The target is DNA topoisomerase 1 (topA) from Thermoplasma acidophilum, possibly a single domain of it.

Target sequence: FRIIIAEKADAGRRIAYFLSGGQVKSHRAKGTSYLEFEYNGSKTYLIPLSGHIVEADFESGYSDWNKIDLSDLIDARIVKNIKNKVAYQTLQAFRGKVEEIVIATDYDREGELIGVEALDIIKEGKEEIRRAKFSAL

Starting antibody Fv, with heavy (HC) and light (LC) chains each numbered sequentially: VH: EVQLVQSGAEVKKPGATVKISCKVSGYTFTDYYIHWVQQAPGKGLEWMGRVDPESGETYYNQKFKDKATITADKSTDTAYMELSSLRSEDTAVYFCATEPWLRGYFDYWGQGTLVTVSS VL: DIQMTQSPSSVSASVGDRVTITCKASQDISSWVAWYQQKPGKAPKLLIYAASSLQSGVPSRFSGSGSGTDFTLTISSLQPEDFATYYCQQAYSYTFGGGTKVEIK

The two are predicted to dock like this:
Amino acid sequence: FRIIIAEKADAGRRIAYFLSGGQVKSHRAKGTSYLEFEYNGSKTYLIPLSGHIVEADFESGYSDWNKIDLSDLIDARIVKNIKNKVAYQTLQAFRGKVEEIVIATDYDREGELIGVEALDIIKEGKEEIRRAKFSAL
Amino acid sequence: EVQLVQSGAEVKKPGATVKISCKVSGYTFTDYYIHWVQQAPGKGLEWMGRVDPESGETYYNQKFKDKATITADKSTDTAYMELSSLRSEDTAVYFCATEPWLRGYFDYWGQGTLVTVSS
Amino acid sequence: DIQMTQSPSSVSASVGDRVTITCKASQDISSWVAWYQQKPGKAPKLLIYAASSLQSGVPSRFSGSGSGTDFTLTISSLQPEDFATYYCQQAYSYTFGGGTKVEIK
Repeated sequence: FRIIIAEKADAGRRIAYFLSGGQVKSHRAKGTSYLEFEYNGSKTYLIPLSGHIVEADFESGYSDWNKIDLSDLIDARIVKNIKNKVAYQTLQAFRGKVEEIVIATDYDREGELIGVEALDIIKEGKEEIRRAKFSAL
Repeated sequence: EVQLVQSGAEVKKPGATVKISCKVSGYTFTDYYIHWVQQAPGKGLEWMGRVDPESGETYYNQKFKDKATITADKSTDTAYMELSSLRSEDTAVYFCATEPWLRGYFDYWGQGTLVTVSS
Repeated sequence: DIQMTQSPSSVSASVGDRVTITCKASQDISSWVAWYQQKPGKAPKLLIYAASSLQSGVPSRFSGSGSGTDFTLTISSLQPEDFATYYCQQAYSYTFGGGTKVEIK
């Protein structure tokens, strides 16, 4: 089945309704949120995002900029903290279970970064990945 | 049984602020958008805005974006709408209503709260 | 914004009459329409969603039809409890129609 990553819940709903002709199931429970519909004979799920899913940070002990020697930052490990738990949990629930991932976030710097964040969480490397623009939204 | 129970009627003077509550029971509060709808005396229904109780994200009718502030408290399963700088034309019944997430229709409604603005 | 033009604004009818109410959207909204009934002093009640789907507990004399821009609510045989005001609502950005008051003739 197919996953579509959208930026914002309303844009995602509009995409889902456009593709399905209005036959959309919404799922929100247990820390997950997504839409389900049929498109071109394939079951399709759409995951709407509201901004960034993760943020970069340093390992514990490197987070207080007033106490850190700058030479130590060269050696610090960078980690990613979950910023949007619902989005993260939803993407994790689909990880390794999809054939095609469509990135439908806005065509700007922020939308591209959000799309990359989502891919890092959901893909295992066997998936077909596409980038789409839905201008009628 | 799903219920939306709103706070009681309010009488306010022009320039005042009012905060209306909408307590939800009978389902999972964060599974639904909470909307607010105005009905002025003898008039129809007008959508004001909504909140996603899970994220706190809001979306407003442009007409009301400088008048209304909509919030949700998921620890008490209660949504709020604050109306600022009240004027006599803000006299209306205000309803809260639920939308099953992204379904676009309002399946459950509160009983309404009359706000009267008079000098 | 998507405008919903509802007509007529009122209709006088008798028990047993067939009543038809229409809404026209300013742009194609597929089947994204809901219909509500409101009695004086009461909250609105959802009747129809997705243009034609009957809400649970709503009598089968209520039906909805339409797609695109033109939508219809029909009451096949008007009952005493059906005297109320009816509203359409587009589900895209939540605009209500102006309402139709169904009154006793």

All structures and outcomes described here are model predictions, and none has been measured in an experiment.

## Round 1: HC 105 and LC 92

Replacing Y with W at HC position 105 and Y with N at LC position 92 sharply decreases predicted affinity. HC Y105, in CDR-H3, has no consistent target contact. LC Y92, in CDR-L3, lies against target R14 and hydrogen-bonds through its backbone to target R13. The variant cannot be placed reliably on the target, so its contacts cannot tell us which replacement is responsible.

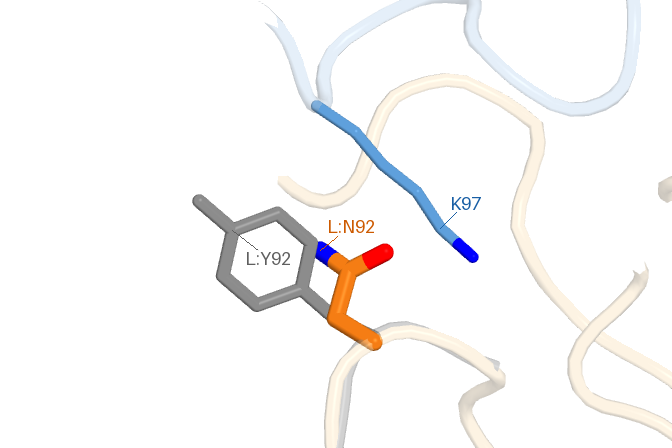
Y to N at LC position 92 with target K97, the old binder overlaid on the new pose (old side chain gray, new one orange, target blue). The close-ups each come from a single predicted structure, whose polar contacts are dashed; the text goes by what most predictions agree on, which may be fewer bonds.

## Round 2: HC 103 and LC 92

R to K at HC position 103, paired with Y to N at LC position 92, is predicted to be neutral. The CDR-H3 lysine loses the arginine's hydrogen bond to target S26, and LC N92 only grazes target R13 and Y17. LC W32 gains contacts with target G22 and V24, which may compensate. Since asparagine is tolerated here, the loss in round 1 probably involves HC W105, alone or in combination.

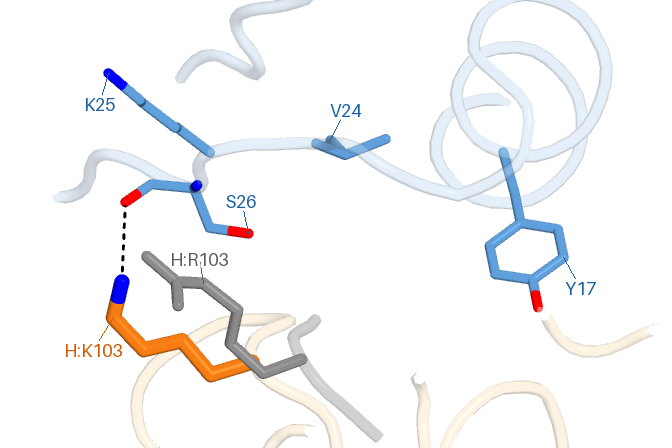
R to K at HC position 103, with target Y17, V24, K25 and S26.

## Round 3: HC 54, LC 30 and LC 32

With E to Y at HC position 54, S to Y at LC position 30 and W to Y at LC position 32, predicted affinity stays about level. HC Y54, in CDR-H2, rests against target V86 as the glutamate does. In CDR-L1, Y30 reaches target F18, whereas serine only brushes G21. LC Y32 keeps the contact with target Y17 but trades R14 for R13, adding a hydrogen bond. These contacts bring no clear net gain, so the starting design stays.

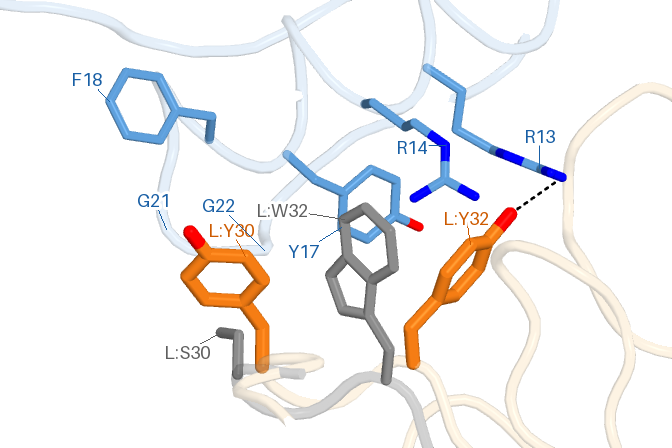
W to Y at LC position 32 and S to Y at LC position 30, with target R13, R14, Y17 and F18.

## Round 4: HC 54 and LC 30

E to Y at HC position 54 and S to Y at LC position 30 leave the modelled interaction essentially unchanged. The tyrosines again meet target V86 and F18, respectively. Set beside round 3, this suggests that tryptophan and tyrosine serve about equally at LC 32, perhaps because either offers a ring to target Y17.

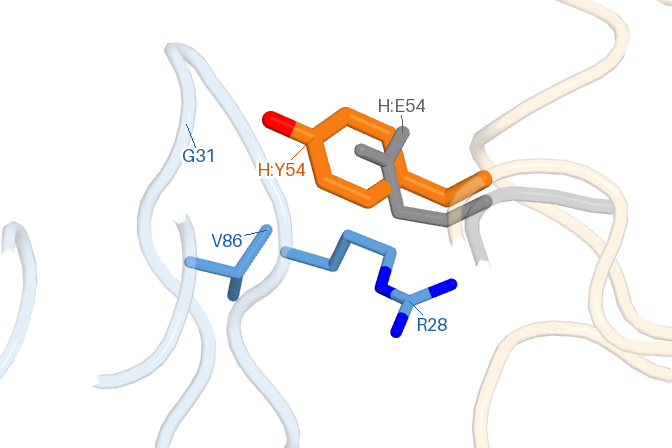
E to Y at HC position 54, with target R28, G31 and V86.

## Round 5: HC 103 and LC 92

Combining R to Y at HC position 103 with Y to D at LC position 92 is predicted to weaken binding greatly. The original residues contact target S26 and the R13/R14 pair, respectively, and the variant has no dependable placement. Aspartate may look attractive beside arginines, but it offers little packing surface and is costly to desolvate. Still, either replacement could be responsible.

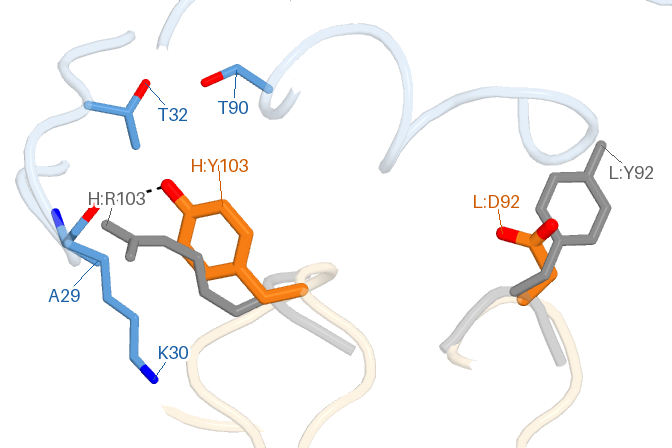
R to Y at HC position 103 and Y to D at LC position 92, with target A29, K30, T32 and T90, the old binder overlaid on the new pose.

## Round 6: HC 54, LC 30, LC 32 and LC 93

This round combines E to Y at HC position 54 with three LC replacements: S to Y at position 30, W to Y at position 32 and S to D at position 93. Predicted affinity increases.

LC S93, in CDR-L3, has no lasting target contact, but D93 forms a salt bridge with target R14. HC Y54 and LC Y32 behave as in round 3, while LC Y30 now lies against target Y17 and G21. Hydrogen bonds from HC R103 to target S26 and from the LC Y92 backbone to target R13 are lost.

Only D93 separates this variant from round 3, so it earns the credit in this background, probably through charge pairing. All four replacements enter the best design so far.

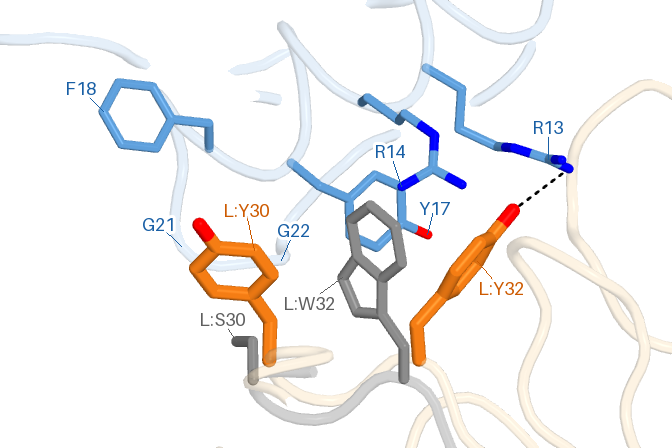
W to Y at LC position 32 and S to Y at LC position 30, with target R13, R14, Y17 and G21.

## Round 7: LC 32 and LC 91

Y to H at LC position 32 plus A to S at LC position 91 is expected neither to help nor to hurt. Histidine gives up target R13 but stays against Y17, hydrogen-bonding to it and to the G22 backbone. LC 91 bonds to target R13 through its backbone, which either residue can supply. Elsewhere, HC L102 gains a backbone hydrogen bond to target S26, and LC Y92 loses its packing with target R14. The exchanges appear to balance, and neither replacement is kept.

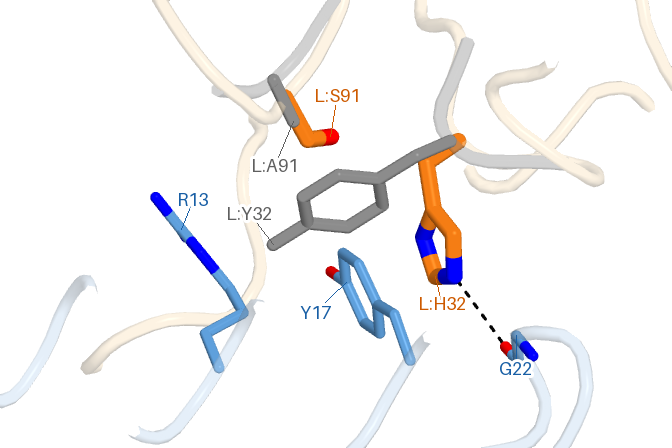
Y to H at LC position 32 and A to S at LC position 91, with target R13, Y17 and G22.

## Round 8: LC 31

S to Q at LC position 31 makes little difference to predicted affinity. The CDR-L1 serine skims target G22, and the longer glutamine skims more of that loop, G21 to Q23, without a firm interaction. The HC gains contacts with target S26 and S50, while LC Y32 loses its packing with target R13. The replacement is not carried forward.

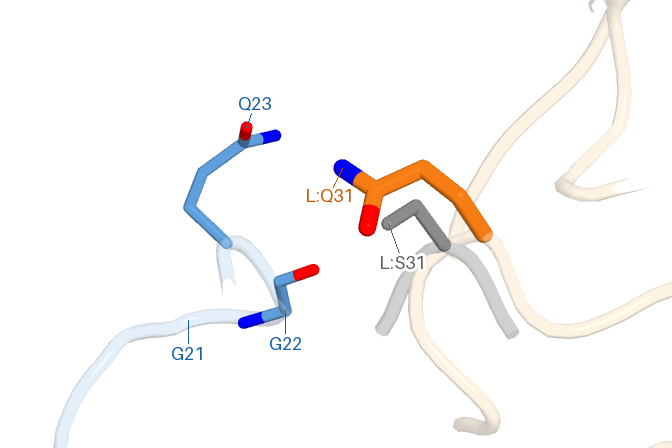
S to Q at LC position 31, with target G21, G22 and Q23.

## Round 9: HC 98 and LC 92

After T to R at HC position 98 and Y to D at LC position 92, the modelled interaction gets much weaker. HC T98 makes no regular target contact, so a long, charged residue there might disturb the base of CDR-H3. LC D92 again removes the ring that meets target R14. With no trustworthy arrangement of the complex, both explanations remain guesses.

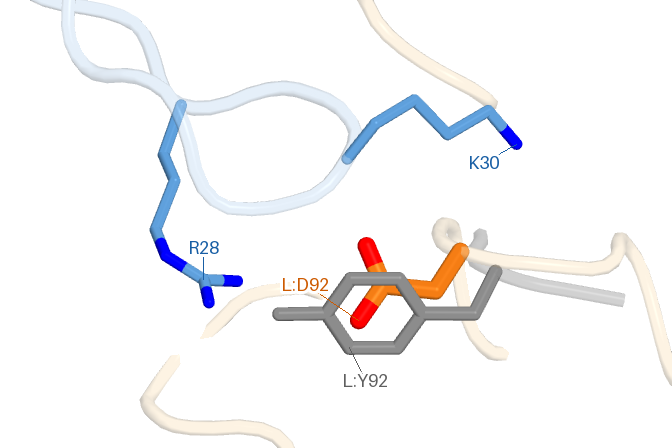
Y to D at LC position 92, with target R28 and K30, the old binder overlaid on the new pose.

## Round 10: HC 59

Y to R at HC position 59 is predicted to strengthen binding. The CDR-H2 tyrosine hardly reaches target D10, whereas arginine lies against it and forms a salt bridge. The new positive charge also sits near target R13, but the attraction to D10 apparently outweighs that repulsion. HC R59 joins the best design so far.

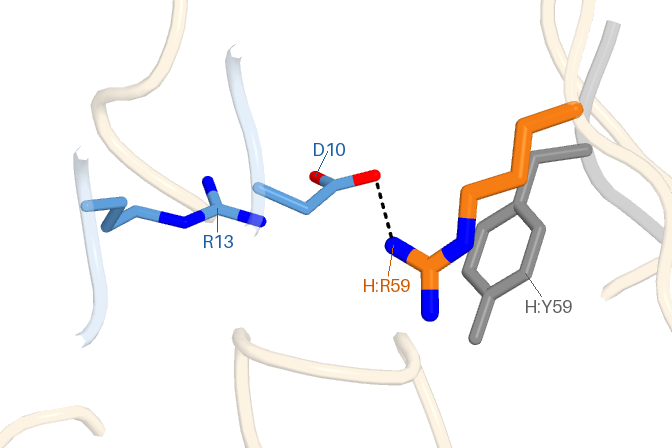
Y to R at HC position 59, with target D10 and R13.

## Round 11: LC 31 and LC 92

S to N at LC position 31 together with Y to E at LC position 92 is predicted to be strongly deleterious. In the best design so far, LC S31 has no persistent contact, while LC Y92 leans on target R14. The variant's placement is too uncertain to read contacts from. An acid at 92 may clash electrostatically with neighbouring D93, although that cannot explain round 5, which lacks D93.

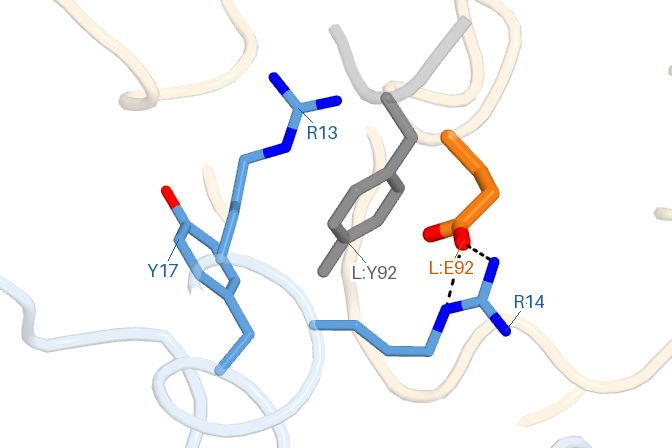
Y to E at LC position 92, with target R13, R14 and Y17.

## Round 12: HC 98, LC 31 and LC 92

T to R at HC position 98, S to N at LC position 31 and Y to D at LC position 92 are together expected to hurt badly. Of the original residues, only LC Y92 consistently touches the target, at R14, and the variant finds no convincing binding mode. Adding N31 evidently does not rescue the pair from round 9.

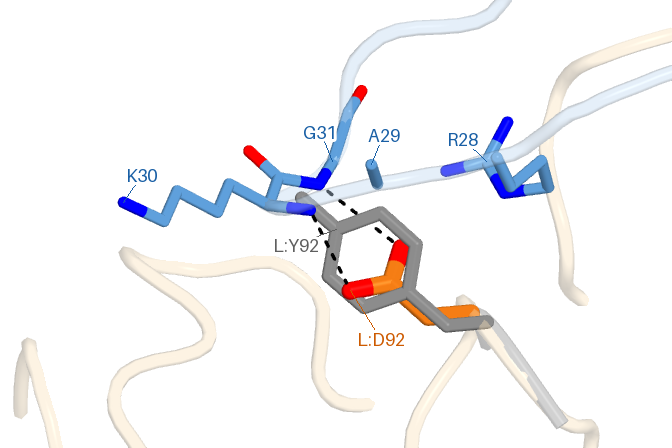
Y to D at LC position 92, with target R28 to G31, the old binder overlaid on the new pose.

## Round 13: LC 30

With Y to T at LC position 30, predicted affinity holds roughly steady. Tyrosine spans target Y17, F18 and G21, while the smaller threonine keeps only G21. Other contacts shift too: LC S31 gains a hydrogen bond to the target G21 backbone and HC Y54 meets target R28, but LC Y32 and HC L102 lose hydrogen bonds to target R13. The ring seems dispensable, consistent with round 4, though Y30 stays in the design.

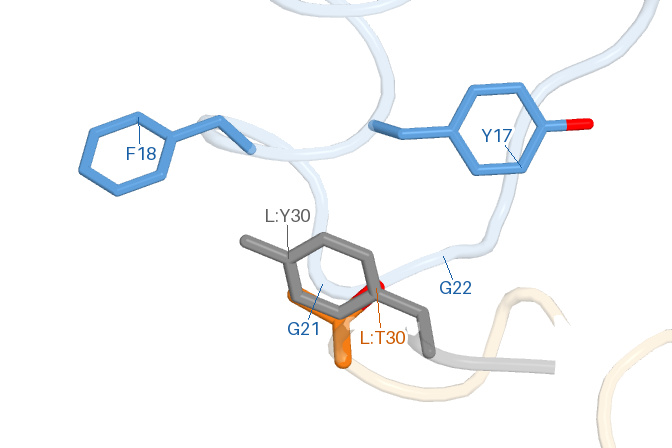
Y to T at LC position 30, with target Y17, F18, G21 and G22.

## Round 14: LC 31

S to N at LC position 31, on its own, is predicted to be slightly beneficial. Where serine has no stable contact, asparagine settles against target G22 and hydrogen-bonds to its backbone. Its amide may have a reach that suits this loop better than short serine or longer, floppier glutamine. N31 is kept, and the result points to LC E92 as the likely problem in round 11.

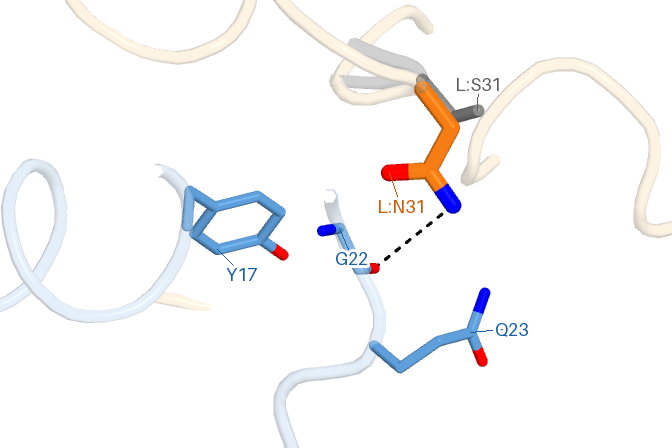
S to N at LC position 31, with target Y17, G22 and Q23.

## The final design and the target's preferences

The best design overall comes from round 14: VH: EVQLVQSGAEVKKPGATVKISCKVSGYTFTDYYIHWVQQAPGKGLEWMGRVDPYSGETRYNQKFKDKATITADKSTDTAYMELSSLRSEDTAVYFCATEPWLRGYFDYWGQGTLVTVSS VL: DIQMTQSPSSVSASVGDRVTITCKASQDIYNYVAWYQQKPGKAPKLLIYAASSLQSGVPSRFSGSGSGTDFTLTISSLQPEDFATYYCQQAYDYTFGGGTKVEIK

It carries HC Y54 and R59, plus LC Y30, N31, Y32 and D93. Its predicted affinity is far higher than that of the starting design, with moderate confidence in the modelled interface.

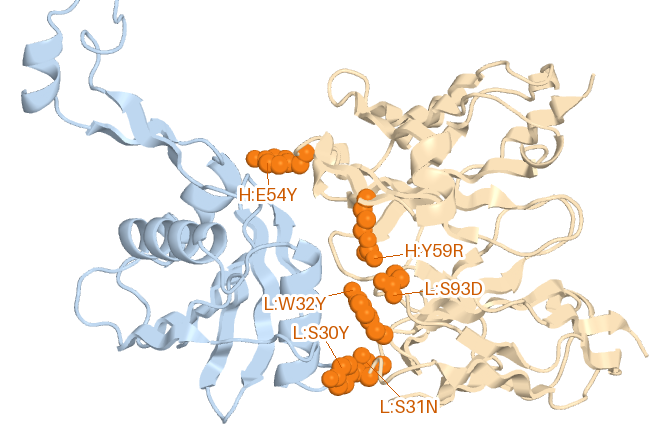
The whole final complex, with the target pale blue, the binder pale orange and the side chains that differ from the start as orange spheres.

The predictions favor matching the charges on the target helix that carries D10, R13 and R14. HC R50 and R59 pair with D10, HC E99 with R13 and LC D93 with R14. The clearest gains come from a base at HC 59 and an acid at LC 93.

Beside these, HC W101 lays a large aromatic surface across the target strands around S26 to R28 and S33 to L35. Hydrophobic HC L102 meets target A9, R13 and L35, and acidic HC D52 pairs with target R28. These binder positions are never varied, so their importance is inferred from contacts alone.

In CDR-L1, the predictions slightly favor asparagine at 31 against target G22, and accept tryptophan, tyrosine or histidine at 32 against target Y17. LC 30 and HC 54 look permissive.

The models argue against an acid at LC 92: every variant with one fares much worse, though always alongside other replacements, so tyrosine is the safer choice. Tryptophan at HC 105, arginine at HC 98 and tyrosine at HC 103 also warrant caution, although none is tested alone.